Student: The target is a DUF7878 domain-containing protein from Bacillaceae: MFRSKHNIPKVKFDYKFTSDESDIPMKMRKGPSVAMRVEGELEIKINEITYFKENIALLEFYVSLNEWIKKNKKKNKVTEYRYYTMEYEKGEPIISLIPFDYKARLTTIWETQQLYNVFDLDYITEQMEISRKKLGRDIEHHYRISLKSFVGKIPLRKY

The starting minibinder is: MDEDTEEKELILFLAFWAFFSIAKQVLRDLGKNSPNYEEMEEAYNEFKRSAFDVLDDLVENGDLDEEKFEDIADEFLEEFFKEMKEIKKR

Backbone model:
């Protein structure tokens, strides 16, 4: 392990699926309920210390990340990321990335403990994009579904 | 399947997801600072699986009626809330 030499925080997005392909009946595999059935535990660690650990709708999370990346490309800048989940109706995101200058703050309303949560903007953006790509591949393999079938079919709640 | 049926399935799906949101909030409110949080979270996950079974039955039978969902949801939430309180007491 290389030590963090400049007190630059490092983030890690890990997940473990808590359902599998048998939880998605054949007739449901093209319907919107798949967003509810693709679930698992997301853990966000900052410098190897747990910051967020919750069972969430991982397909919903993937789609929210995908839409954020598309928005960033369209606007040619890193915009604020806000993950609203249908599992929480209080009109606020459960995970946010708030850019400012060349940095960004990663926040959650469900933090396990209070940690220093400011990152280099390019670093955190890249980590989230890497996580999105890996998550997409893992969902397709674990559930034996094609994510192309759901483009535009999974509603994202916005407030 | 026609467009009306697809829309009704989407509406039912959104209603079920809102219902899970209420249950998740109960878990977080009652489980905060509880030494029994892990057991409560496990019960929430079982509650979700039971709700998926109901959704599957409703869709399979063509019962895409939101009013029927509301009746089912009220019973499920009442039982879930009782279970959360019981686990918290342990």
């Amino acid at each position: 392990m290389f030590r963090s030499k400049h007190n630059i925080p490092k983030v890690k997005f890990d997940y473990k699926f808590t359902s599998d392909e048998s939880d998605i009946p054949m007739k449901m595999r093209k319907g919107p309920s798949v967003a509810m059935r693709v679930e698992g535990e997301l853990e966000i660690k900052i410098n190897e210390i747990t910051y967020f650990k919750e069972n969430i709708a991982l397909l919903e999370f993937y789609v929210s990340l995908n839409e954020w990346i598309k928005k960033n490309k369209k606007k040619n800048k890193v915009t604020e990321y806000r993950y609203y989940t249908m599992e929480y109706e209080k009109g606020e995101p459960i995970i946010s990335l708030i850019p400012f200058d060349y940095k960004a703050r990663l926040t959650t309303i469900w933090e396990t403990q209070q940690l220093y949560n400011v990152f280099d903007l390019d670093y955190i953006t890249e980590q989230m994009e890497i996580s999105r790509k890996k998550l997409g591949r893992d969902i397709e393999h674990h559930y034996r579904i094609s994510l192309k079938s759901f483009v535009g079919k999974i509603p994202l709640r916005k407030y | 399947m026609d467009e009306d049926t697809e829309e009704k399935e989407l509406i039912l799906f959104l209603a079920f997801w809102a219902f899970f949101s209420i249950a998740k909030q109960v878990l977080r409110d009652l489980g905060k600072n509880s030494p029994n949080y892990e057991e409560m979270e496990e019960a929430y996950n079982e509650f979700k699986r039971s709700a998926f079974d109901v959704l599957d039955d409703l869709v399979e039978n063509g019962d895409l009626d939101e009013e029927k969902f509301e009746d089912i949801a009220d019973e499920f939430l009442e039982e879930f809330f009782k279970e959360m309180k019981e686990i918290k007491k342990r």

Tutor: All structures and binding outcomes here are computed predictions, not measurements.

Student: The opening round swaps L14R in the binder's first helix, where leucine grazes the target's M86 and P155. Does binding survive intact?

Tutor: Yes, predicted binding holds. Arginine only brushes P155, suggesting a peripheral position. The starting design remains the template, our best so far.

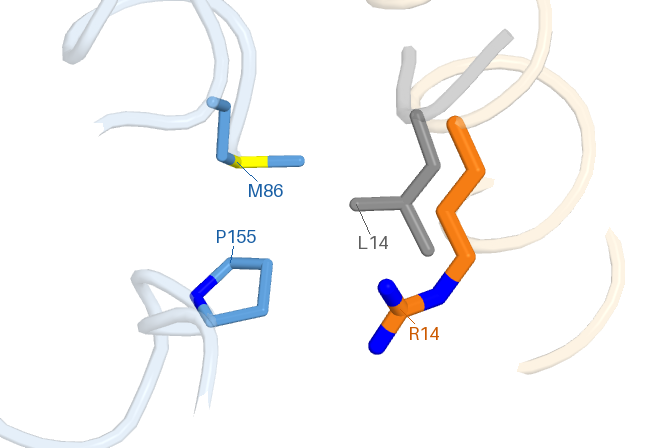
L14R near the target's M86 and P155, with the old side chain gray, the new orange and target residues blue. Only one of the repeated predictions is pictured each time, with dashes for its possible hydrogen bonds; the text goes by what most predictions agree on, which may be fewer bonds.

Student: Next come F13L, W17F and K24Y. F13 packs against the target's P32, S33, M36, M86 and P155, and W17 against M36 and M86. K24 touches W110 and hydrogen-bonds to N55's backbone. How does this compare with the template?

Tutor: It is predicted to bind worse, with no reliable placement. Lost packing or a lost hydrogen bond could be responsible. The template stays.

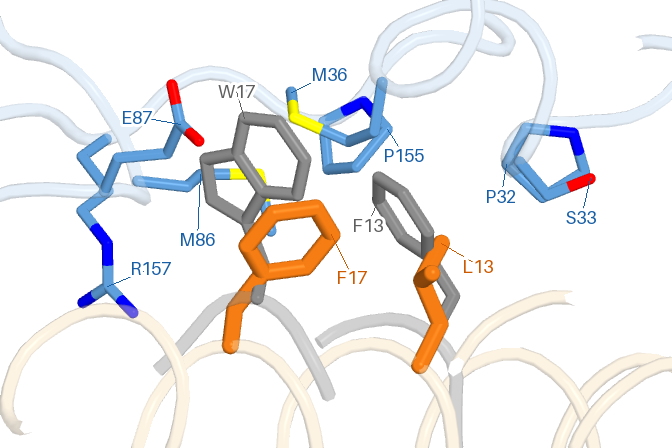
W17F and F13L near the target's P32, M36 and M86.

Student: Q25 lies against the target's K90. What's the verdict on Q25I?

Tutor: Very favorable: predicted binding improves greatly. Isoleucine keeps K90 and adds Y88, which the binder's K24 and R28 now touch too. A nonpolar side chain probably suits that aromatic ring better than an amide does. We keep it.

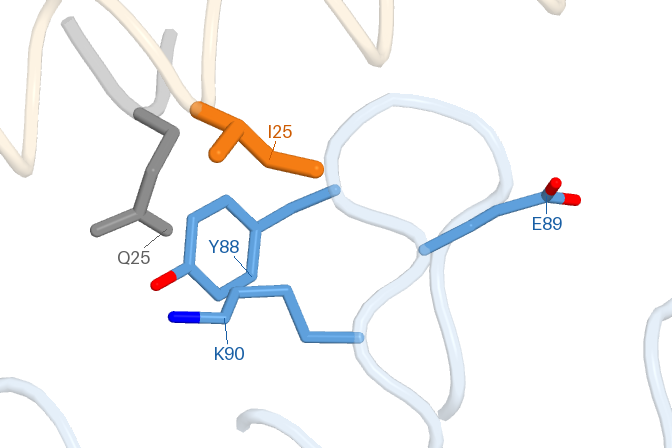
Q25I beside the target's Y88 and K90.

Student: A18 has no steady contact, while R28 salt-bridges the target's E54 and touches Y88 and W110. Does binding survive A18K with R28M?

Tutor: Yes, and the prediction improves, so both carry forward. K18 makes no steady contact. Methionine keeps both aromatic partners, while the binder's K32 and Y37 engage E54. That may be a better division of labor, though neither swap is isolated.

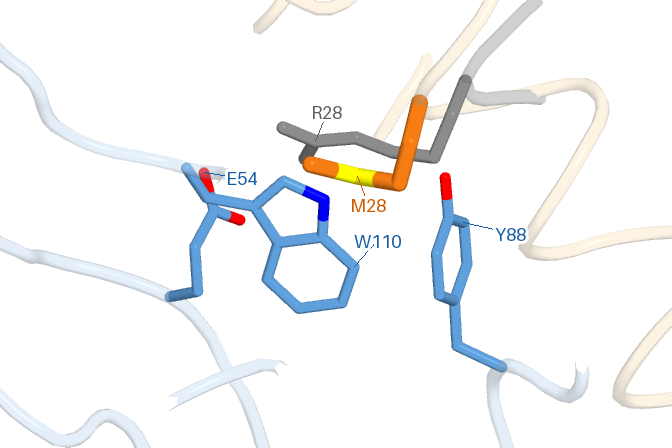
R28M near the target's E54, Y88 and W110.

Student: L14 skims the target's M86 and R157, and F52, in the second helix, rests on M36 and R37. How does the binder compare after L14A and F52L?

Tutor: Comparably, in the prediction, so the template stands. Alanine stays peripheral. Leucine keeps both partners and its backbone hydrogen-bonds to R37, so a ring seems dispensable there.

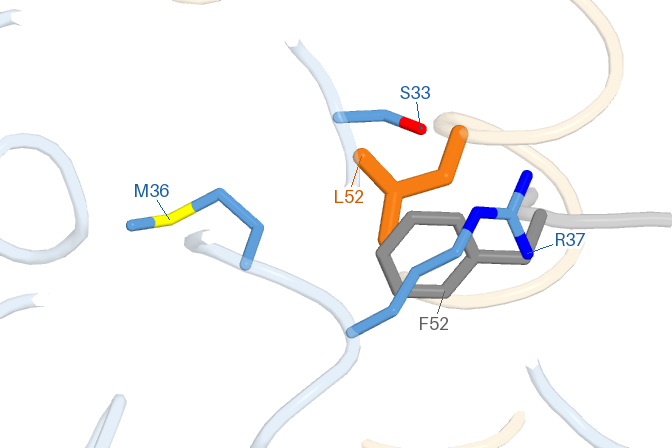
F52L beside the target's M36 and R37.

Student: K24 bonds to the target's N55 backbone and lies against E87, Y88 and W110. D29 salt-bridges K90. What's the verdict on K24Y with D29Q?

Tutor: Very unfavorable, with far weaker predicted binding and no dependable pose. We drop both. K24Y has now appeared in two setbacks, so tyrosine may fit poorly where slender lysine does, but it never appears alone.

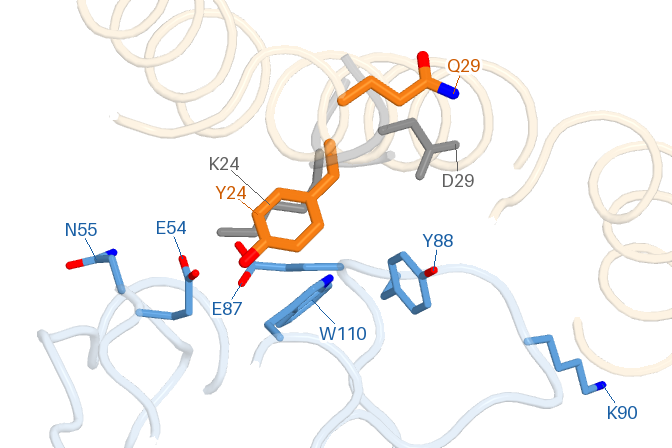
K24Y and D29Q near the target's N55, Y88, K90 and W110.

Student: Back to L14, at the fringe of the target's M86 and R157. Does binding survive L14M?

Tutor: Yes, intact in the model. Methionine settles against M86 without evident benefit, consistent with a permissive edge position. The template stays.

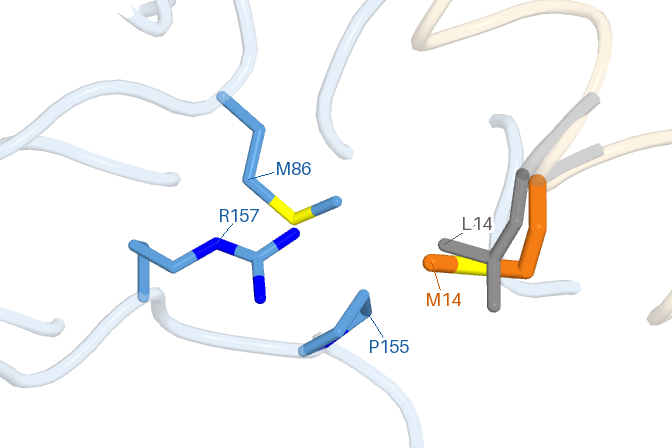
L14M near the target's M86, P155 and R157.

Student: W17 contacts the target's M36, M86 and E87 and hydrogen-bonds to M86's backbone. N45 grazes N55. How do W17I and N45L compare with the template?

Tutor: The pair is predicted to bind better and joins the template. Isoleucine keeps both methionines without the hydrogen bond, and leucine packs against N55. Closer nonpolar fit may help, at either position or both.

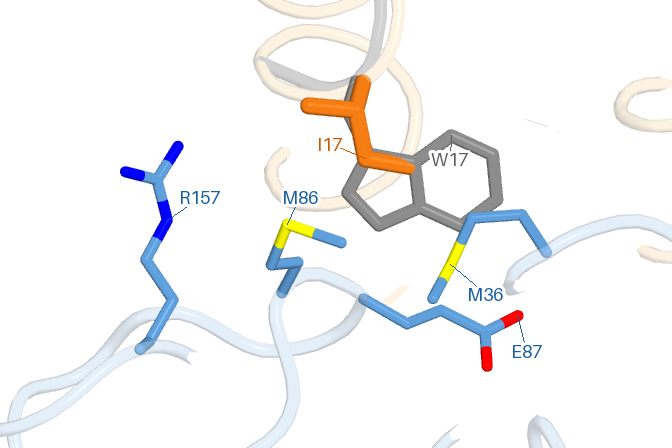
W17I beside the target's M36 and M86.

Student: K32 salt-bridges the target's E54 and touches W110. What's the verdict on K32R?

Tutor: Neutral: predicted binding is unchanged. Arginine keeps those contacts and adds hydrogen bonds to the W110 and E111 backbones. Either positive residue apparently suffices, and lysine stays.

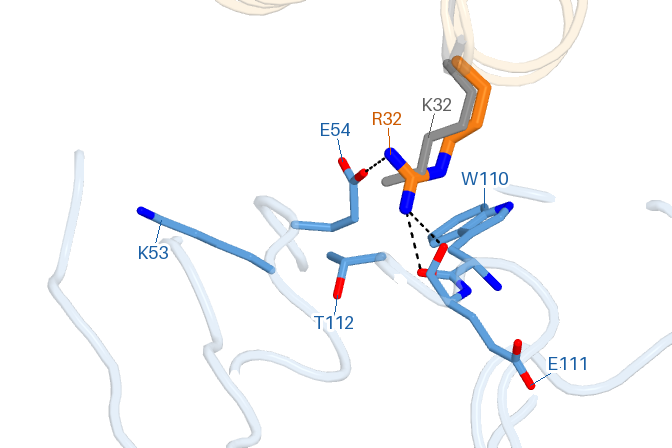
K32R near the target's E54, W110 and E111.

Student: L10 sits on the target's P32. Does binding survive L10R?

Tutor: Yes, it is predicted to hold. Arginine hardly reaches P32, so that packing seems to contribute little. We keep leucine.

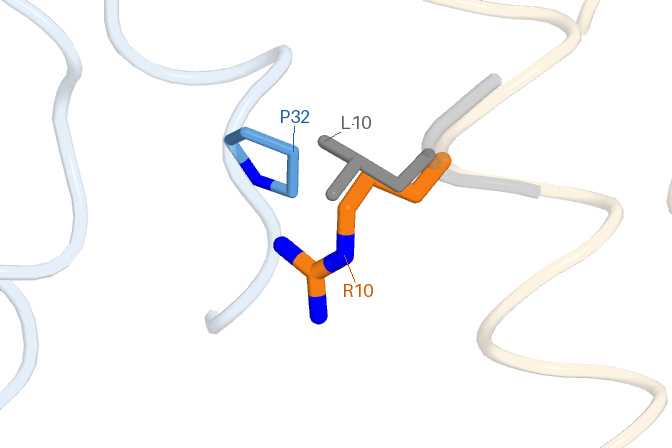
L10R beside the target's P32.

Student: E9 only brushes the target's K27. How does the binder compare after E9Q?

Tutor: It is expected to bind comparably. Glutamine has no steady contact, and the original charge probably mattered little. The template stands.

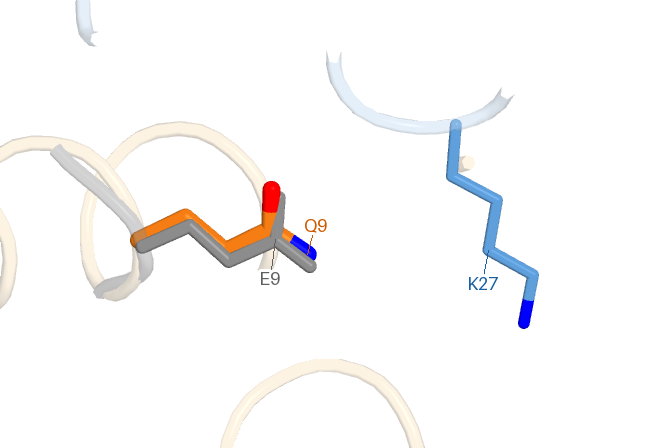
E9Q near the target's K27.

Student: D29 pairs with the target's K90, and K32 with E54 while touching W110. What's the verdict on D29E with K32R?

Tutor: Neutral in the prediction, so neither is kept. Glutamate preserves the K90 bridge. Arginine bonds to the W110 and E111 backbones but loses the E54 bridge, perhaps an even trade.

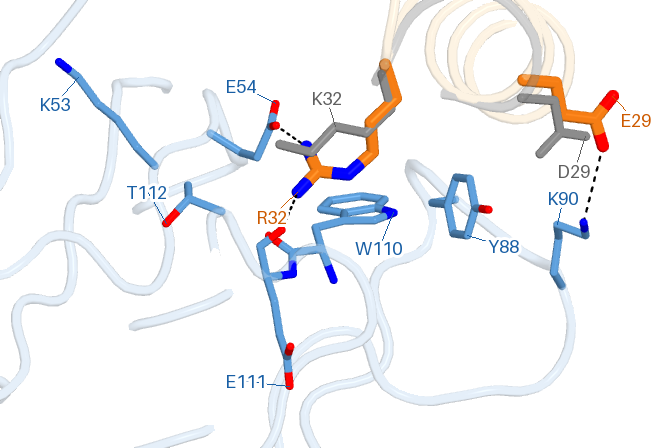
K32R and D29E near the target's E54, K90 and W110.

Student: E66 and E70, in the binder's third helix, have no steady target contact. Does binding survive E66P with E70R?

Tutor: Yes, predicted binding is intact. Neither replacement engages the target, which probably explains it. The template stays.

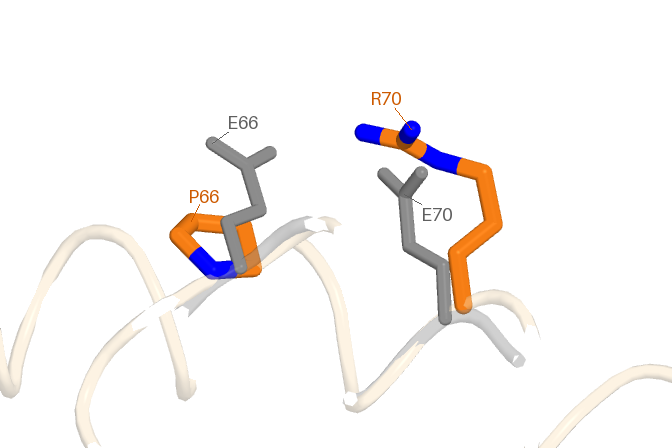
E66P and E70R, with no target residue close enough to draw.

Student: Now F16L, K32R and E66K. Only K32 has steady contacts, with the target's E54 and W110. How does this compare?

Tutor: It is predicted to bind better, and all three carry forward. Arginine holds E54 and the W110 and E111 backbones, but did so alone without benefit. L16 and K66 make no steady contact, so the contacts don't explain the gain.

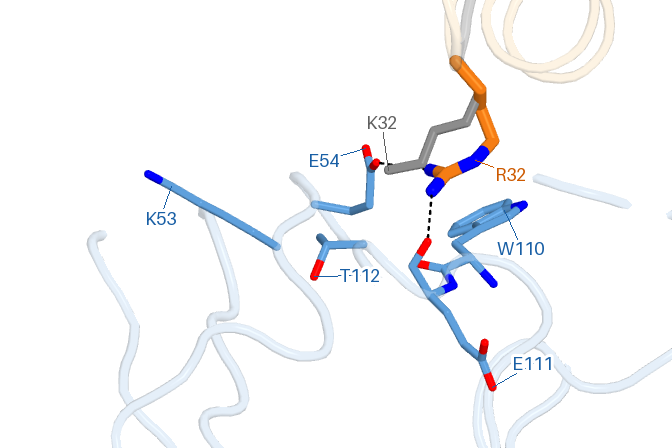
K32R beside the target's E54, W110 and E111.

Student: F13 covers the target's P32, S33 and M36, I17 meets M36 and M86, and F20 grazes M36 and E87. What's the verdict on F13L, I17S and F20W?

Tutor: Unfavorable, with weaker predicted binding, so the template stands. Leucine keeps its partners and adds M86, and tryptophan reaches M36, but serine retains only M86. A small polar residue may cover the methionines poorly, though the swaps share the blame.

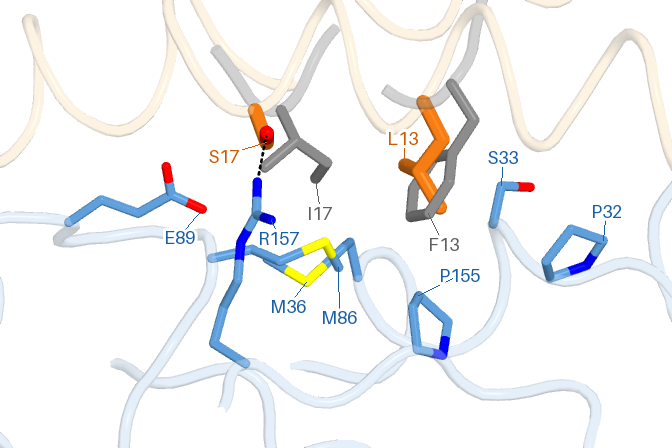
F13L and I17S near the target's P32, M36 and M86.

Student: E38 has no steady contact, and F52 rests on the target's M36 and R37. Does binding survive E38Q with F52L?

Tutor: Yes, intact in the prediction. Q38 stays uninvolved. Leucine keeps only R37, while the binder's F20 now packs against M36, possibly compensating. Neither swap is kept.

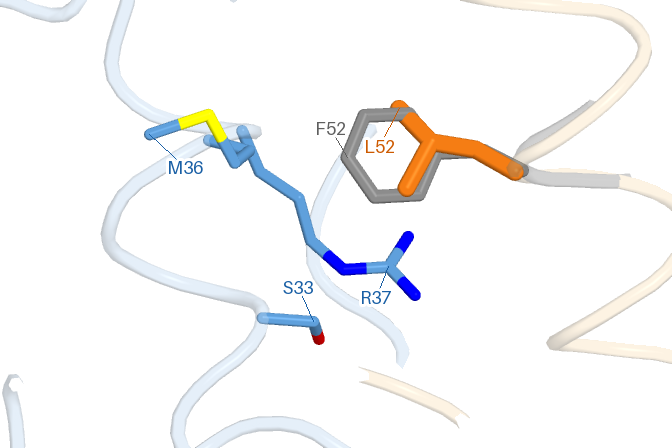
F52L near the target's S33, M36 and R37.

Student: How does the binder compare with E38Q alone, at that noncontacting position?

Tutor: Predicted binding is comparable, and glutamine again finds no partner. This suggests F52L was itself tolerated in the previous round. The template stays.

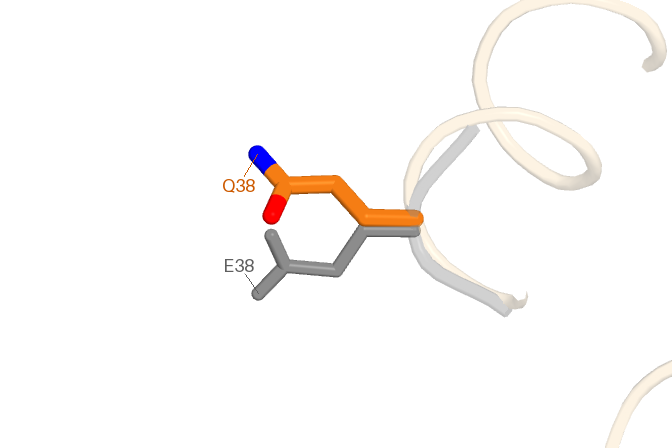
E38Q, with no target residue close enough to draw.

Student: I17 packs against the target's M36 and M86, and S21 hydrogen-bonds to E89's backbone. The binder's E41 bonds to N55's backbone, close to the target's own E41 and E54. What's the verdict on I17K, S21D and E41P?

Tutor: Very unfavorable: predicted binding is far weaker, with no trustworthy pose. Lysine brings charge to the methionines, aspartate may repel nearby glutamates, and proline may distort the helix. Any could contribute, and none is kept.

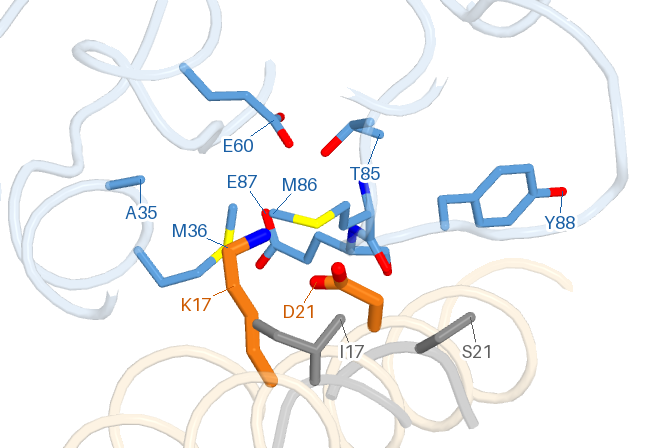
S21D and I17K near the target's M36, M86 and E87, with the variant laid onto the template's pose.

Student: Which design is best overall?

Tutor: The one carrying F16L, W17I, A18K, Q25I, R28M, K32R, N45L and E66K. It has a confidently modelled interface and far better predicted binding than the start: MDEDTEEKELILFLALIKFFSIAKIVLMDLGRNSPNYEEMEEAYLEFKRSAFDVLDDLVENGDLDKEKFEDIADEFLEEFFKEMKEIKKR

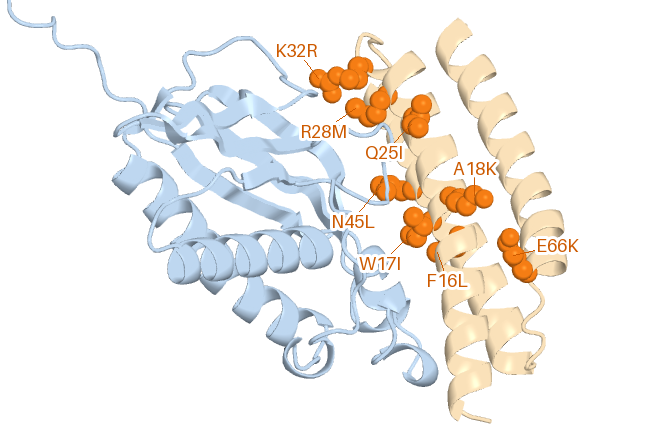
The final complex, target pale blue and binder pale orange, with side chains that differ from the start as orange spheres.

Student: So what does this target want?

Tutor: The predictions favor nonpolar cover on two patches. The binder's I25 and M28 cover the target's Y88 and W110 region, with Q25I the clearest single gain. Its F13, I17 and F52 cover the patch around the target's M36, and leucine also serves at 52.

Polar contacts complete the interface. The binder's K24 and S21 bond to the target's backbone at N55 and E89. A positive residue at 32 and Y37 meet the target's E54, Y44 and K48 meet E87, and D56 meets R37. Binder positions 9, 10, 14 and 38 tolerate the swaps tried.

The predictions argue against tyrosine at 24, leucine at 13, polar or charged residues at 17, aspartate at 21 and proline at 41, though each appears only alongside other swaps.